Sequence changes in a minibinder against a DOMON-like domain-containing protein

The target was a DOMON-like domain-containing protein from Sphingomonadaceae, and the binder was a 93-residue helical minibinder.

Target sequence: MDAVIAKRALLPFPGQSVPNIQIAAKLSRTLTDLLEIEYSVTGKVEALRVAELAVPERRDALWRTTCFEAFVRPGRAKHYREYNFAPSRNYAIYDFERYREGMAVADSAVPPRIFVDSDSDRLSVTAMVDPGDWWVAGSRWGLSAVIEDRDGGISHWALAHPSEKPDFHDPSCFALQLPAPKRS

Starting binder sequence: HVLTDAYRRAEQEYIARELRGILAEMPDNEQTRALRAAIERVIGNPGDRGRSVAEIFEHIRQLVESGRADPALMRHLIEIHILMILLQYLLRR

The predicted pose of the binder on its target:
Amino acid sequence: MDAVIAKRALLPFPGQSVPNIQIAAKLSRTLTDLLEIEYSVTGKVEALRVAELAVPERRDALWRTTCFEAFVRPGRAKHYREYNFAPSRNYAIYDFERYREGMAVADSAVPPRIFVDSDSDRLSVTAMVDPGDWWVAGSRWGLSAVIEDRDGGISHWALAHPSEKPDFHDPSCFALQLPAPKRS
Amino acid sequence: HVLTDAYRRAEQEYIARELRGILAEMPDNEQTRALRAAIERVIGNPGDRGRSVAEIFEHIRQLVESGRADPALMRHLIEIHILMILLQYLLRR
Repeated sequence: MDAVIAKRALLPFPGQSVPNIQIAAKLSRTLTDLLEIEYSVTGKVEALRVAELAVPERRDALWRTTCFEAFVRPGRAKHYREYNFAPSRNYAIYDFERYREGMAVADSAVPPRIFVDSDSDRLSVTAMVDPGDWWVAGSRWGLSAVIEDRDGGISHWALAHPSEKPDFHDPSCFALQLPAPKRS
Repeated sequence: HVLTDAYRRAEQEYIARELRGILAEMPDNEQTRALRAAIERVIGNPGDRGRSVAEIFEHIRQLVESGRADPALMRHLIEIHILMILLQYLLRR
């Protein structure tokens, strides 16, 4: 039914003290050209602060605790979109005109649907995303996560860490190109 | 995160309500008849939803691959697809 189009490890920011976990992302194109992004956290998941399941809705500031994120920039454009996918199944979508500037809630975007599954040593957060016109040939994607442990420690995980501080918005972090969707 | 039985039931009732809304808007013709019947089985038969979900995925695949679904039908197929993925997730125990 679905075609896997990418698998990547998320790397912790160099030098951070991090929980005993690994994070991987698997991206698939669905039969209806949705983008499925599965974040899998394995290891000492019980040591993480993970928000309880809720009735899904849009909320700001989801990144202040454990939260998974995707970024997309069409071609060489300066503008980009940020998705936040919380383990509660809450979400947020923001459009930026350029690096951290011109932020606006993406009112016209299709809300993602988020599925969460967990057990003692695995947390899976899967987002079903309709990126619309943001996913075209040449689009670049960034994938990241903020992880809060139960002691309040924060670690930053991403495809790449080009800056001296954790910075998921850095265009150099958008390290993934995906095949164009079959339908546009 | 452990889903409670009450939460699972509430989410499944939500899915059924959404599916009824889609059936009310989706054309009823030769192209859609089998898909509509499978959706009605999901709504009306809680005990056999797993098999009906698989049938719905197959009908969606056939319609998408035919190239004959117009834009309005495609929007319905996308909505149905998302709801079936959610339902499949909820049926796991």

The structures and all effects on binding reported here are a computer model's reasonable guesses; none was measured.

The site on the target combined strand residues (Thr30, Leu34, Glu36, Arg89, Arg113, Phe115, Asp117, Thr126 and Met128) with loop residues (Met1, Asp2, Leu31, Thr32 and Leu53). It therefore offered nonpolar patches, threonine hydroxyls and charges of both signs. In the starting model, binder helix 1 placed Tyr7 and Glu11 at target Arg89. Helix 3 set Phe57 against target Met1 and Arg61 against target Leu31. Helix 4 ran along the strands: Ile78 and Ile82 met target Leu34, His81 met Thr30 and Thr32, and Ile85, Leu86 and Tyr89 met Phe115.

Trial 1. The replacements were Arg61 to Phe, Ile78 to Phe and His81 to Thr. For this variant, the interface with the target was predicted to bind worse, and the starting design remained the current lead. Arg61 had lain against target Leu31, Ile78 against Leu34, and His81 against Thr30 and Thr32, with a hydrogen bond to Thr32. The model could not place the variant with confidence, so its new contacts could not be read and the loss could not be assigned to any one replacement.

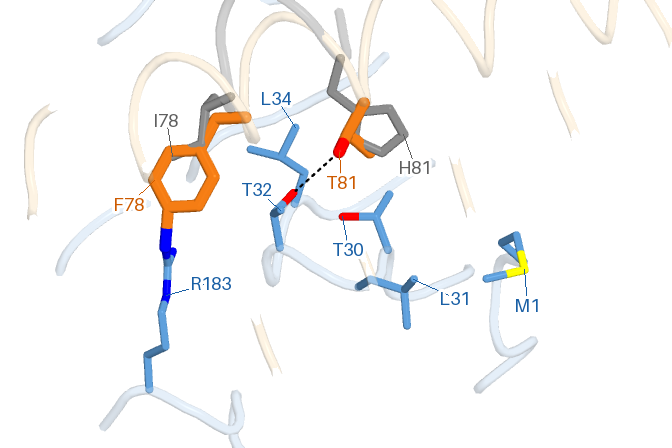
Close-up of His81 to Thr and Ile78 to Phe, with the old side chains in gray, the new ones in orange, and target residues Met1, Thr30, Leu31, Thr32, Leu34 and Arg183 in blue. Only one of the repeated predictions is pictured each time, with dashes for its possible hydrogen bonds; the text goes by what most predictions agree on, which may be fewer bonds.

Trial 2. The replacements were Val2 to Ala and His81 to Glu. It would seem that they left predicted affinity for the target much higher, and both were carried forward in a new current lead. Residue 2, in the N-terminal loop, had no steady target contact before or after. On helix 4, Glu81 hydrogen-bonded to target Thr30 and Thr32 and to the backbone of Leu31 and Thr32, where His81 had bonded only to Thr32. An acidic side chain probably suited this polar stretch, despite the like charge of nearby target Asp2.

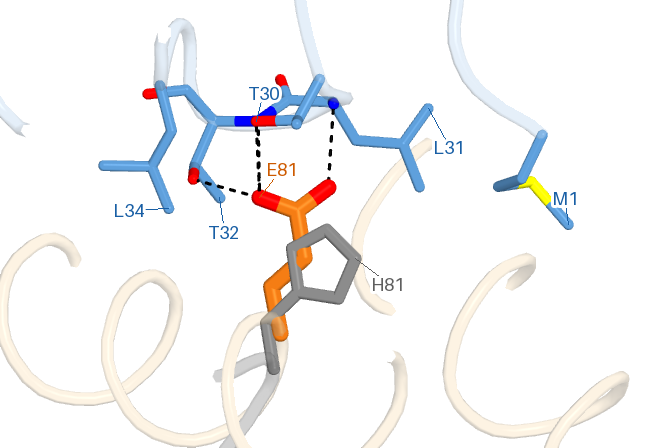
Close-up of His81 to Glu with target residues Met1, Thr30, Leu31, Thr32 and Leu34.

Trial 3. The replacements were Tyr7 to Phe, Ile56 to Thr and Ile82 to Thr. Against the current lead, this variant lost heavily on predicted affinity and was set aside. On helix 1, Phe7 lay against target Leu53 but lacked the hydrogen bond Tyr7 had made to Arg89. Residue 56 on helix 3 touched nothing steadily in either form. On helix 4, Thr82 kept Arg113 and met Met128 but lost Leu34, and Ile60 and Arg61 both left Leu31. A polar hydroxyl at position 82 may have suited this largely nonpolar spot poorly, though the three replacements were not separated.

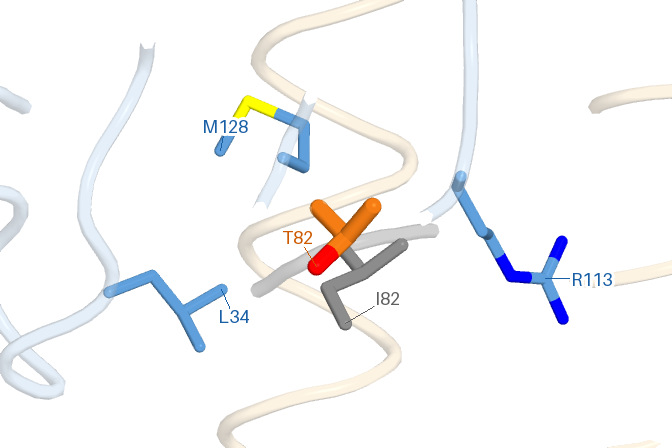
Close-up of Ile82 to Thr with target residues Leu34, Arg113 and Met128.

Trial 4. The replacements were Ile78 to Val, Tyr89 to Lys and Arg92 to Gln. Under them, the predicted affinity of the binder moved upward, and all three were carried forward in a new current lead. On helix 4, Val78 kept the contacts of Ile78 with target Thr32 and Leu34. Tyr89 had touched Asp117 and hydrogen-bonded to the backbone of Val116; Lys89 instead formed a salt bridge with Glu36 and lay against Phe115 and Thr126. Residue 92, near the C-terminus, had no steady contact in either form. The opposite charges of Lys89 and Glu36 offer a likely, though not isolated, reason.

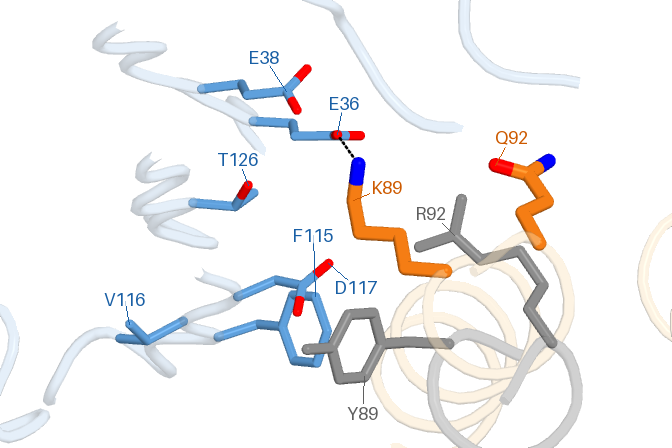
Close-up of Tyr89 to Lys and Arg92 to Gln with target residues Glu36, Glu38, Phe115, Val116, Asp117 and Thr126.

Trial 5. The replacements were Glu58 to Gln, Ile60 to Gln and Leu77 to Lys. Their predicted consequence for complex formation with the target was a large loss, and the current lead stood. Residue 58 on helix 3 had no steady contact before or after. Ile60, also on helix 3, lost its contact with target Leu31, and Leu77 on helix 4 lost a marginal touch on Thr32. The binder also shifted on the target, and Arg61 left Leu31. Polar Gln60 was probably a poor match for Leu31, but the shift blurs any assignment.

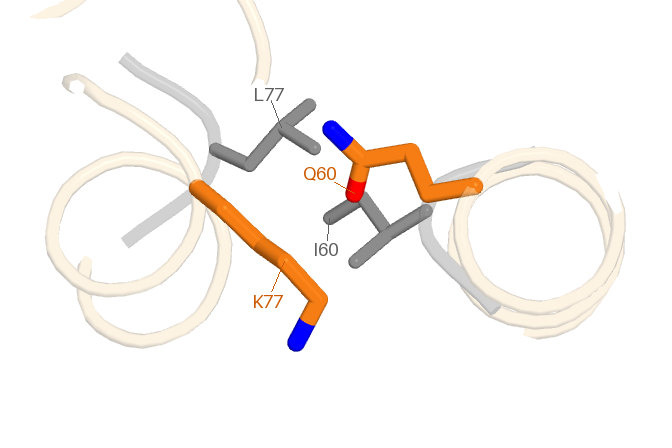
Close-up of Ile60 to Gln and Leu77 to Lys, with the old binder laid onto the new pose and no target residue close enough to be drawn.

Trial 6. The replacements were Tyr7 to Val and Val64 to Ile. For this variant, the interface with the target was predicted to bind about as well as before, and the current lead was kept. On helix 1, Val7 lost both the contact of Tyr7 with target Leu53 and its hydrogen bond to the backbone of Val116. On helix 3, the backbone of Val64 had hydrogen-bonded to Arg183; Ile64 instead lay against Leu31 and Thr32. The larger nonpolar side chain at 64 may have offset what was lost at 7.

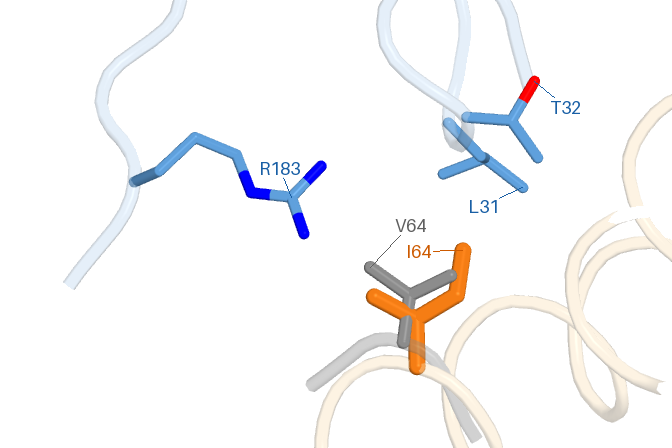
Close-up of Val64 to Ile with target residues Leu31, Thr32 and Arg183.

Trial 7. The replacements were Arg75 to Ala and Arg93 to Pro. It would seem that they left predicted affinity for the target about where it was, and neither was carried forward. Residue 75 on helix 4 had no steady contact in either form. Arg93, at the C-terminal end, had paired with target Asp119 while sitting close to the like charge of Arg122; Pro93 touched nothing steadily. The attraction and repulsion at Arg93 may have largely cancelled.

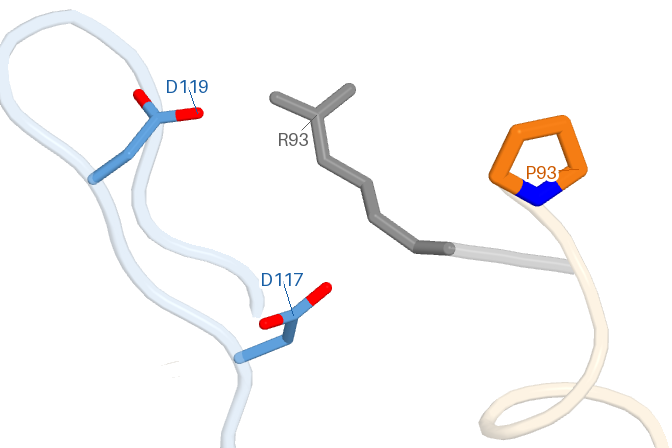
Close-up of Arg93 to Pro with target residues Asp117 and Asp119.

Trial 8. The replacements were Glu79 to Asp and Lys89 to Arg, both on helix 4. Against the current lead, this variant lost on predicted affinity and was set aside. Glu79 had formed a salt bridge with target Arg113; Asp79, one carbon shorter, probably could not reach it. Arg89 kept the salt bridge with Glu36 and gained a hydrogen bond to Thr126, but no longer touched Phe115. Binder Arg8 also lost its salt bridge with Asp117, and Leu90 its contact with Phe115.

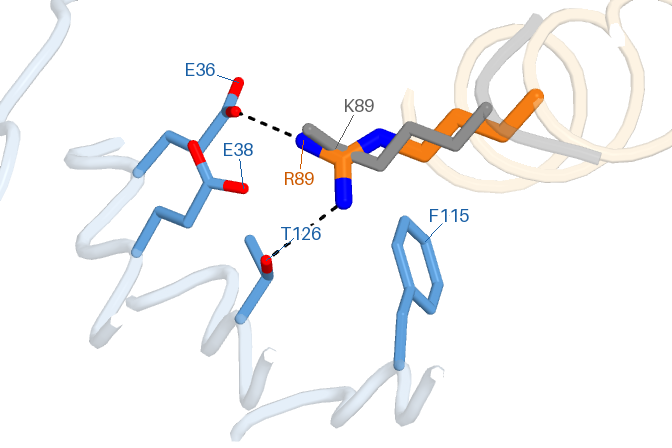
Close-up of Lys89 to Arg with target residues Glu36, Glu38, Phe115 and Thr126.

Trial 9. The replacements were Ile85 to Arg and Lys89 to Leu, both on helix 4. Under them, the predicted affinity of the binder moved downward, and the current lead stood. Ile85 had lain against target Thr30 and Met128; Arg85 kept Met128 and took over the salt bridge with Glu36. Leu89 held on to Phe115 but lost Glu36 and Thr126, and Arg8 lost Asp117. Supplying the positive charge from position 85 did not make up for the changes, perhaps because it cost a nonpolar side chain there.

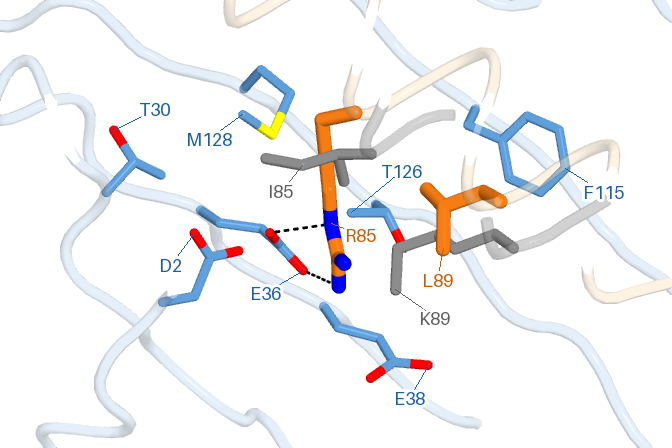
Close-up of Ile85 to Arg and Lys89 to Leu with target residues Asp2, Thr30, Glu36, Glu38, Phe115, Thr126 and Met128.

Trial 10. The replacements were Glu81 to Leu and Arg93 to Asn. Their predicted consequence for complex formation with the target was a loss, and neither was carried forward. Leu81 lay against target Leu31 and Leu34 but gave up every hydrogen bond Glu81 had made to Thr30, Leu31 and Thr32. Asn93 exchanged the salt bridge with Asp119 for contact with Phe115. The binder shifted, and Phe57 left Leu31. Leucine's inability to hydrogen-bond through its side chain is a likely part of the loss.

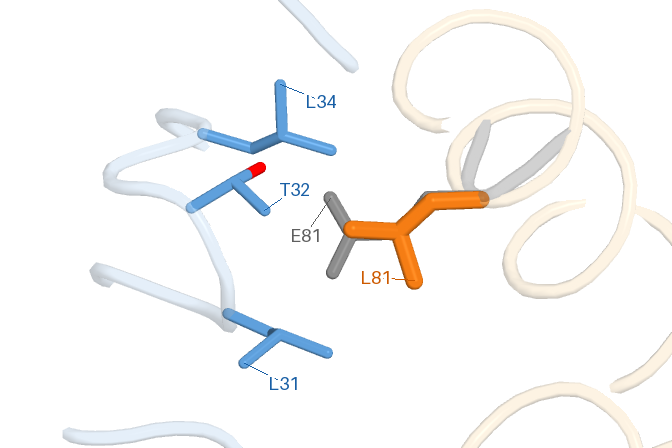
Close-up of Glu81 to Leu, with the old binder laid onto the new pose and target residues Leu31, Thr32 and Leu34 drawn.

Trial 11. The replacements were Glu65 to Met, Leu77 to Ala and Glu81 to Asp. For this variant, the interface with the target was predicted to bind worse, and the current lead was kept. Met65 on helix 3 lost a slight touch on target Arg183, while Ala77 on helix 4 still grazed Thr32. Asp81 kept hydrogen bonds to Thr30 and Thr32 but lost the one to the backbone of Leu31. With the same charge but a shorter side chain, it probably reached less of the site.

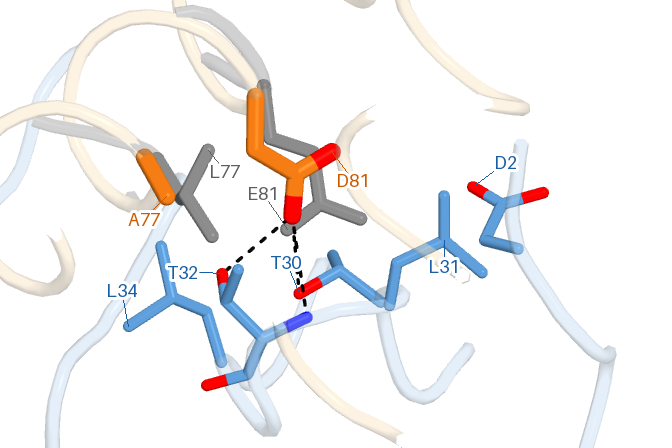
Close-up of Glu81 to Asp and Leu77 to Ala with target residues Asp2, Thr30, Leu31, Thr32 and Leu34.

Trial 12. The replacements were Arg61 to Tyr and Glu65 to Asp, both on helix 3. It would seem that they left predicted affinity for the target lower, and the current lead stood. Tyr61 still lay against target Leu31, as Arg61 had, and Asp65 lost only a slight touch on Arg183. These small differences do not explain the result.

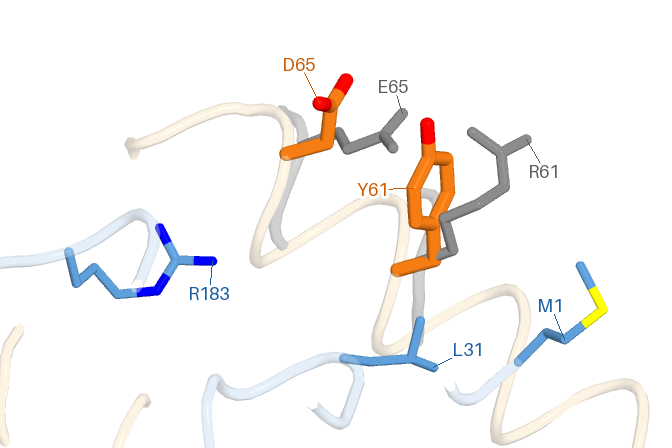
Close-up of Arg61 to Tyr and Glu65 to Asp with target residues Met1, Leu31 and Arg183.

Trial 13. The replacements were Phe57 to Ile and Lys89 to Phe. Against the current lead, this variant lost on predicted affinity and was set aside. On helix 3, Ile57 only grazed target Met1 and Leu31, which Phe57 had covered firmly. On helix 4, Phe89 touched Asp117 but lost Glu36, Phe115 and Thr126, and neighboring Leu90 left Phe115. Phenylalanine has no charge to pair with Glu36, which probably contributed.

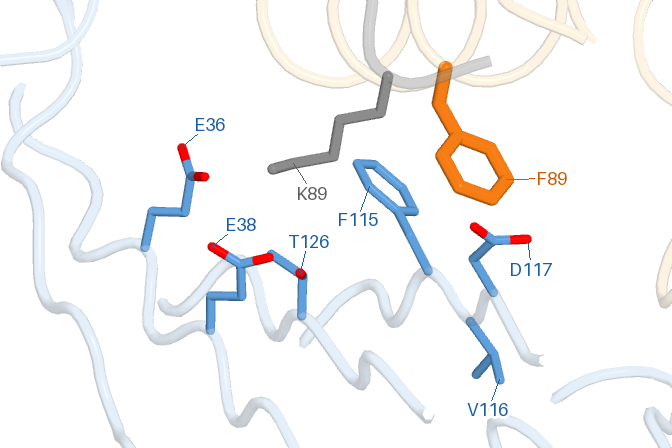
Close-up of Lys89 to Phe with target residues Glu36, Glu38, Phe115, Val116, Asp117 and Thr126.

Trial 14. The replacements were Glu58 to Ala and Arg61 to Asn, both on helix 3. Under them, the predicted affinity of the binder barely moved, and neither was carried forward. Residue 58 had no steady contact in either form. Asn61 still lay against target Leu31, and binder Glu65 gained a salt bridge with Lys182. The charge of Arg61 was probably not essential, since an uncharged side chain held the same contact.

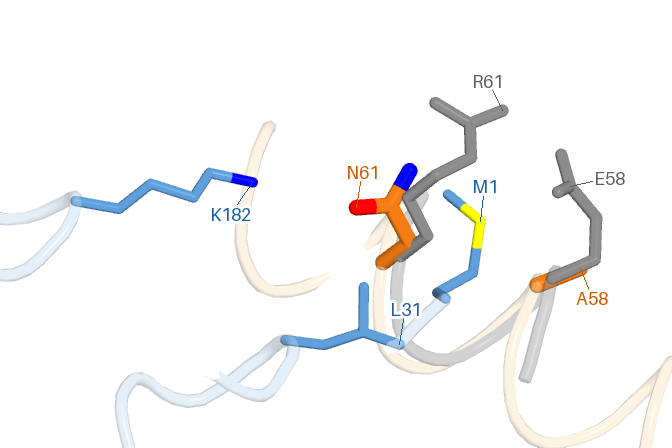
Close-up of Arg61 to Asn and Glu58 to Ala with target residues Met1, Leu31 and Lys182.

Trial 15. The replacements were Tyr7 to Ile, Arg8 to Lys and Ile82 to Ala. Their predicted consequence for complex formation with the target was no clear difference, and the current lead was kept. On helix 1, Ile7 only grazed target Leu53, and Lys8 lost the salt bridge with Asp117. On helix 4, the small Ala82 merely brushed Leu34 and Arg113 and lost Met128. Meanwhile, Glu18 formed a salt bridge with Arg113, and Leu83 and Leu86 moved against the same residue. These new contacts may have compensated.

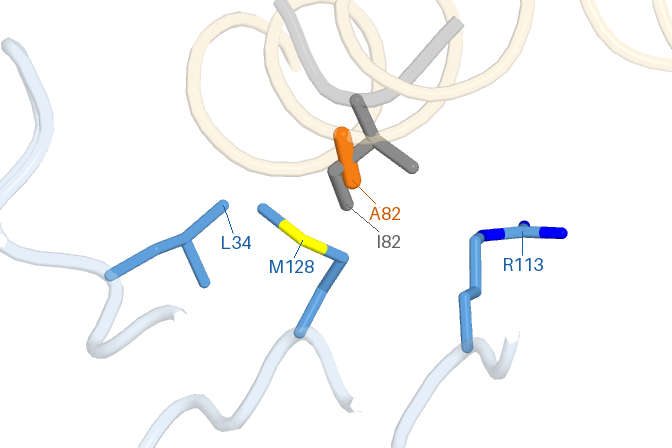
Close-up of Ile82 to Ala with target residues Leu34, Arg113 and Met128.

Trial 16. The replacements were Phe57 to Leu and Glu81 to Val. For this variant, the interface with the target was predicted to bind far worse, and the current lead stood. Leu57 lost target Met1 and only grazed Leu31. Val81 lay against Leu31 and Leu34 but made none of the hydrogen bonds of Glu81, and Val78 left Thr32 and Leu34. A nonpolar side chain at 81 probably left the polar groups there unsatisfied, though the share due to position 57 is unknown.

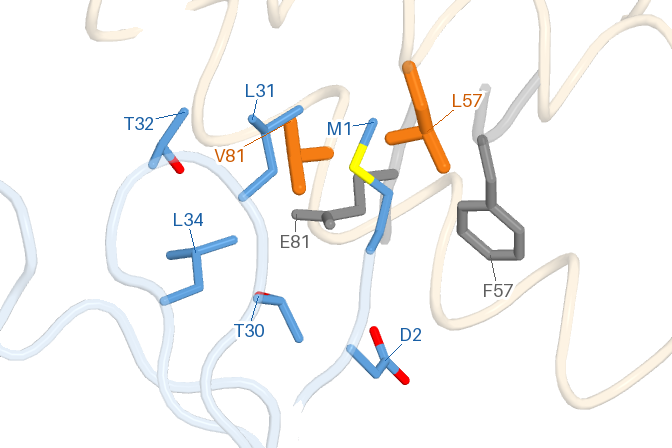
Close-up of Glu81 to Val and Phe57 to Leu with target residues Met1, Asp2, Thr30, Leu31, Thr32 and Leu34.

Trial 17. The replacements were Phe57 to Leu, Ile60 to Met and Glu81 to His. It would seem that they left predicted affinity for the target much lower, and none was carried forward. Leu57 made no steady contact, and Met60 only grazed target Leu31 and Thr32. His81 still lay against Thr30, Leu31 and Thr32 but kept a hydrogen bond to Thr32 alone. Fewer hydrogen bonds at 81 and a smaller, non-aromatic side chain at 57 may both have counted.

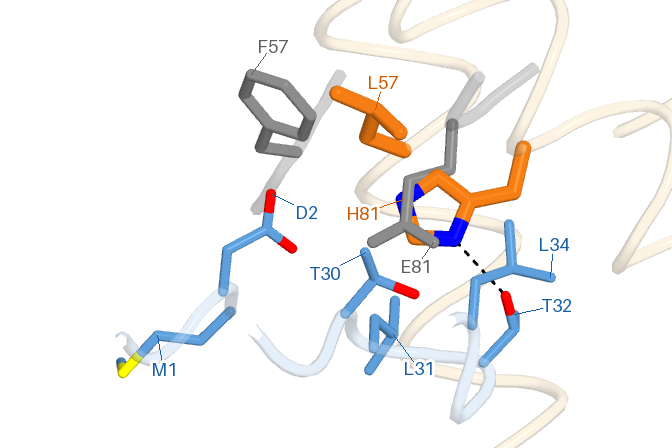
Close-up of Glu81 to His and Phe57 to Leu with target residues Met1, Asp2, Thr30, Leu31, Thr32 and Leu34.

Trial 18. The replacements were Ala10 to Arg on helix 1 and Ile56 to Thr on helix 3. Against the current lead, this variant won on predicted affinity, and both were carried forward. Neither position had a steady target contact before or after. Elsewhere, Glu18 took over from Glu79 the salt bridge with target Arg113, and Leu86 gained contact with Arg113 and Met128. The replaced residues' own contacts do not explain the gain, and the two effects were not separated.

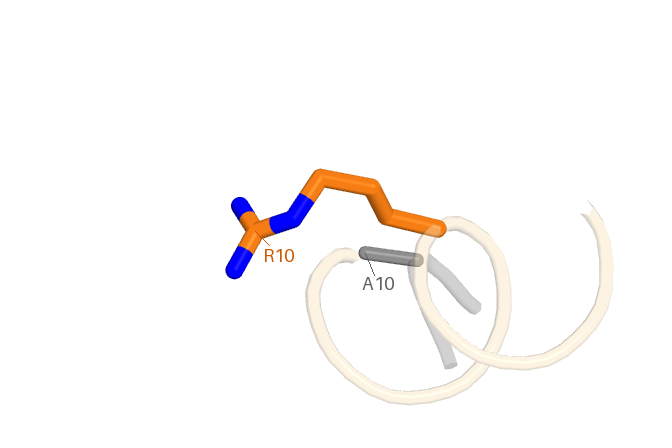
Close-up of Ala10 to Arg, with no target residue close enough to be drawn.

The variant from trial 18 was the best overall, with predicted affinity far above that of the starting design. It carried Val2 to Ala, Ala10 to Arg, Ile56 to Thr, Ile78 to Val, His81 to Glu, Tyr89 to Lys and Arg92 to Gln.

Final binder sequence: HALTDAYRRREQEYIARELRGILAEMPDNEQTRALRAAIERVIGNPGDRGRSVAETFEHIRQLVESGRADPALMRHLVEIEILMILLQKLLQR

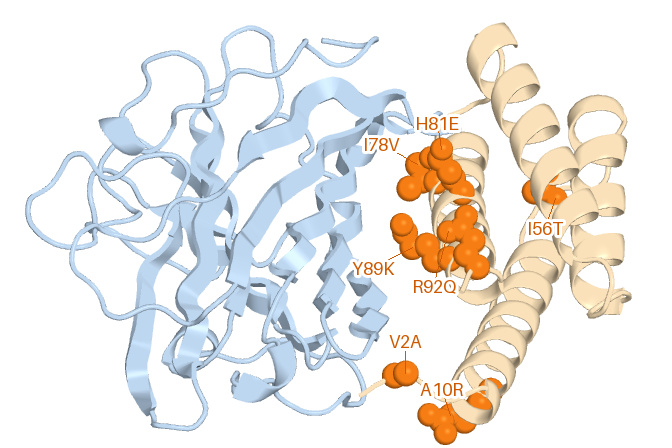
The whole final complex, with the target in pale blue, the binder in pale orange, and the side chains that differ from the start as orange spheres.

What this target wants from a binder

The predictions favored a helix 4 that alternates polar and nonpolar contacts along the target strands. At position 81 they favored glutamate, which can hydrogen-bond along target Thr30 to Thr32. Aspartate, histidine, leucine and valine there all appeared in weaker variants, although always with other replacements. At position 89 they favored lysine, which pairs with target Glu36 while lying against Phe115; arginine, leucine and phenylalanine did less well, again in company.

Around these, nonpolar side chains suited the site. Valine served at 78 against target Thr32 and Leu34, and isoleucine at 85 against Thr30 and Met128. Position 82 tolerated alanine in one combination, whereas threonine appeared in a much weaker one. Leu86 and Leu90, which met Phe115, were never replaced. On helix 3, the predictions favored phenylalanine at 57 against Met1 and Leu31, and isoleucine at 60 against Leu31.

Helix 1 supplied charge: in the final model, Arg8 met target Asp117, Glu11 met Arg89 and Glu18 met Arg113. Not every such contact seemed essential, since variants that lost the Arg8 pairing or shortened Tyr7 could still tie. The main things to avoid were nonpolar residues at 81, loss of the positive charge at 89, and trimming Phe57. The gain from trial 18 is a reminder that replacements away from the interface can matter for reasons the contacts do not show.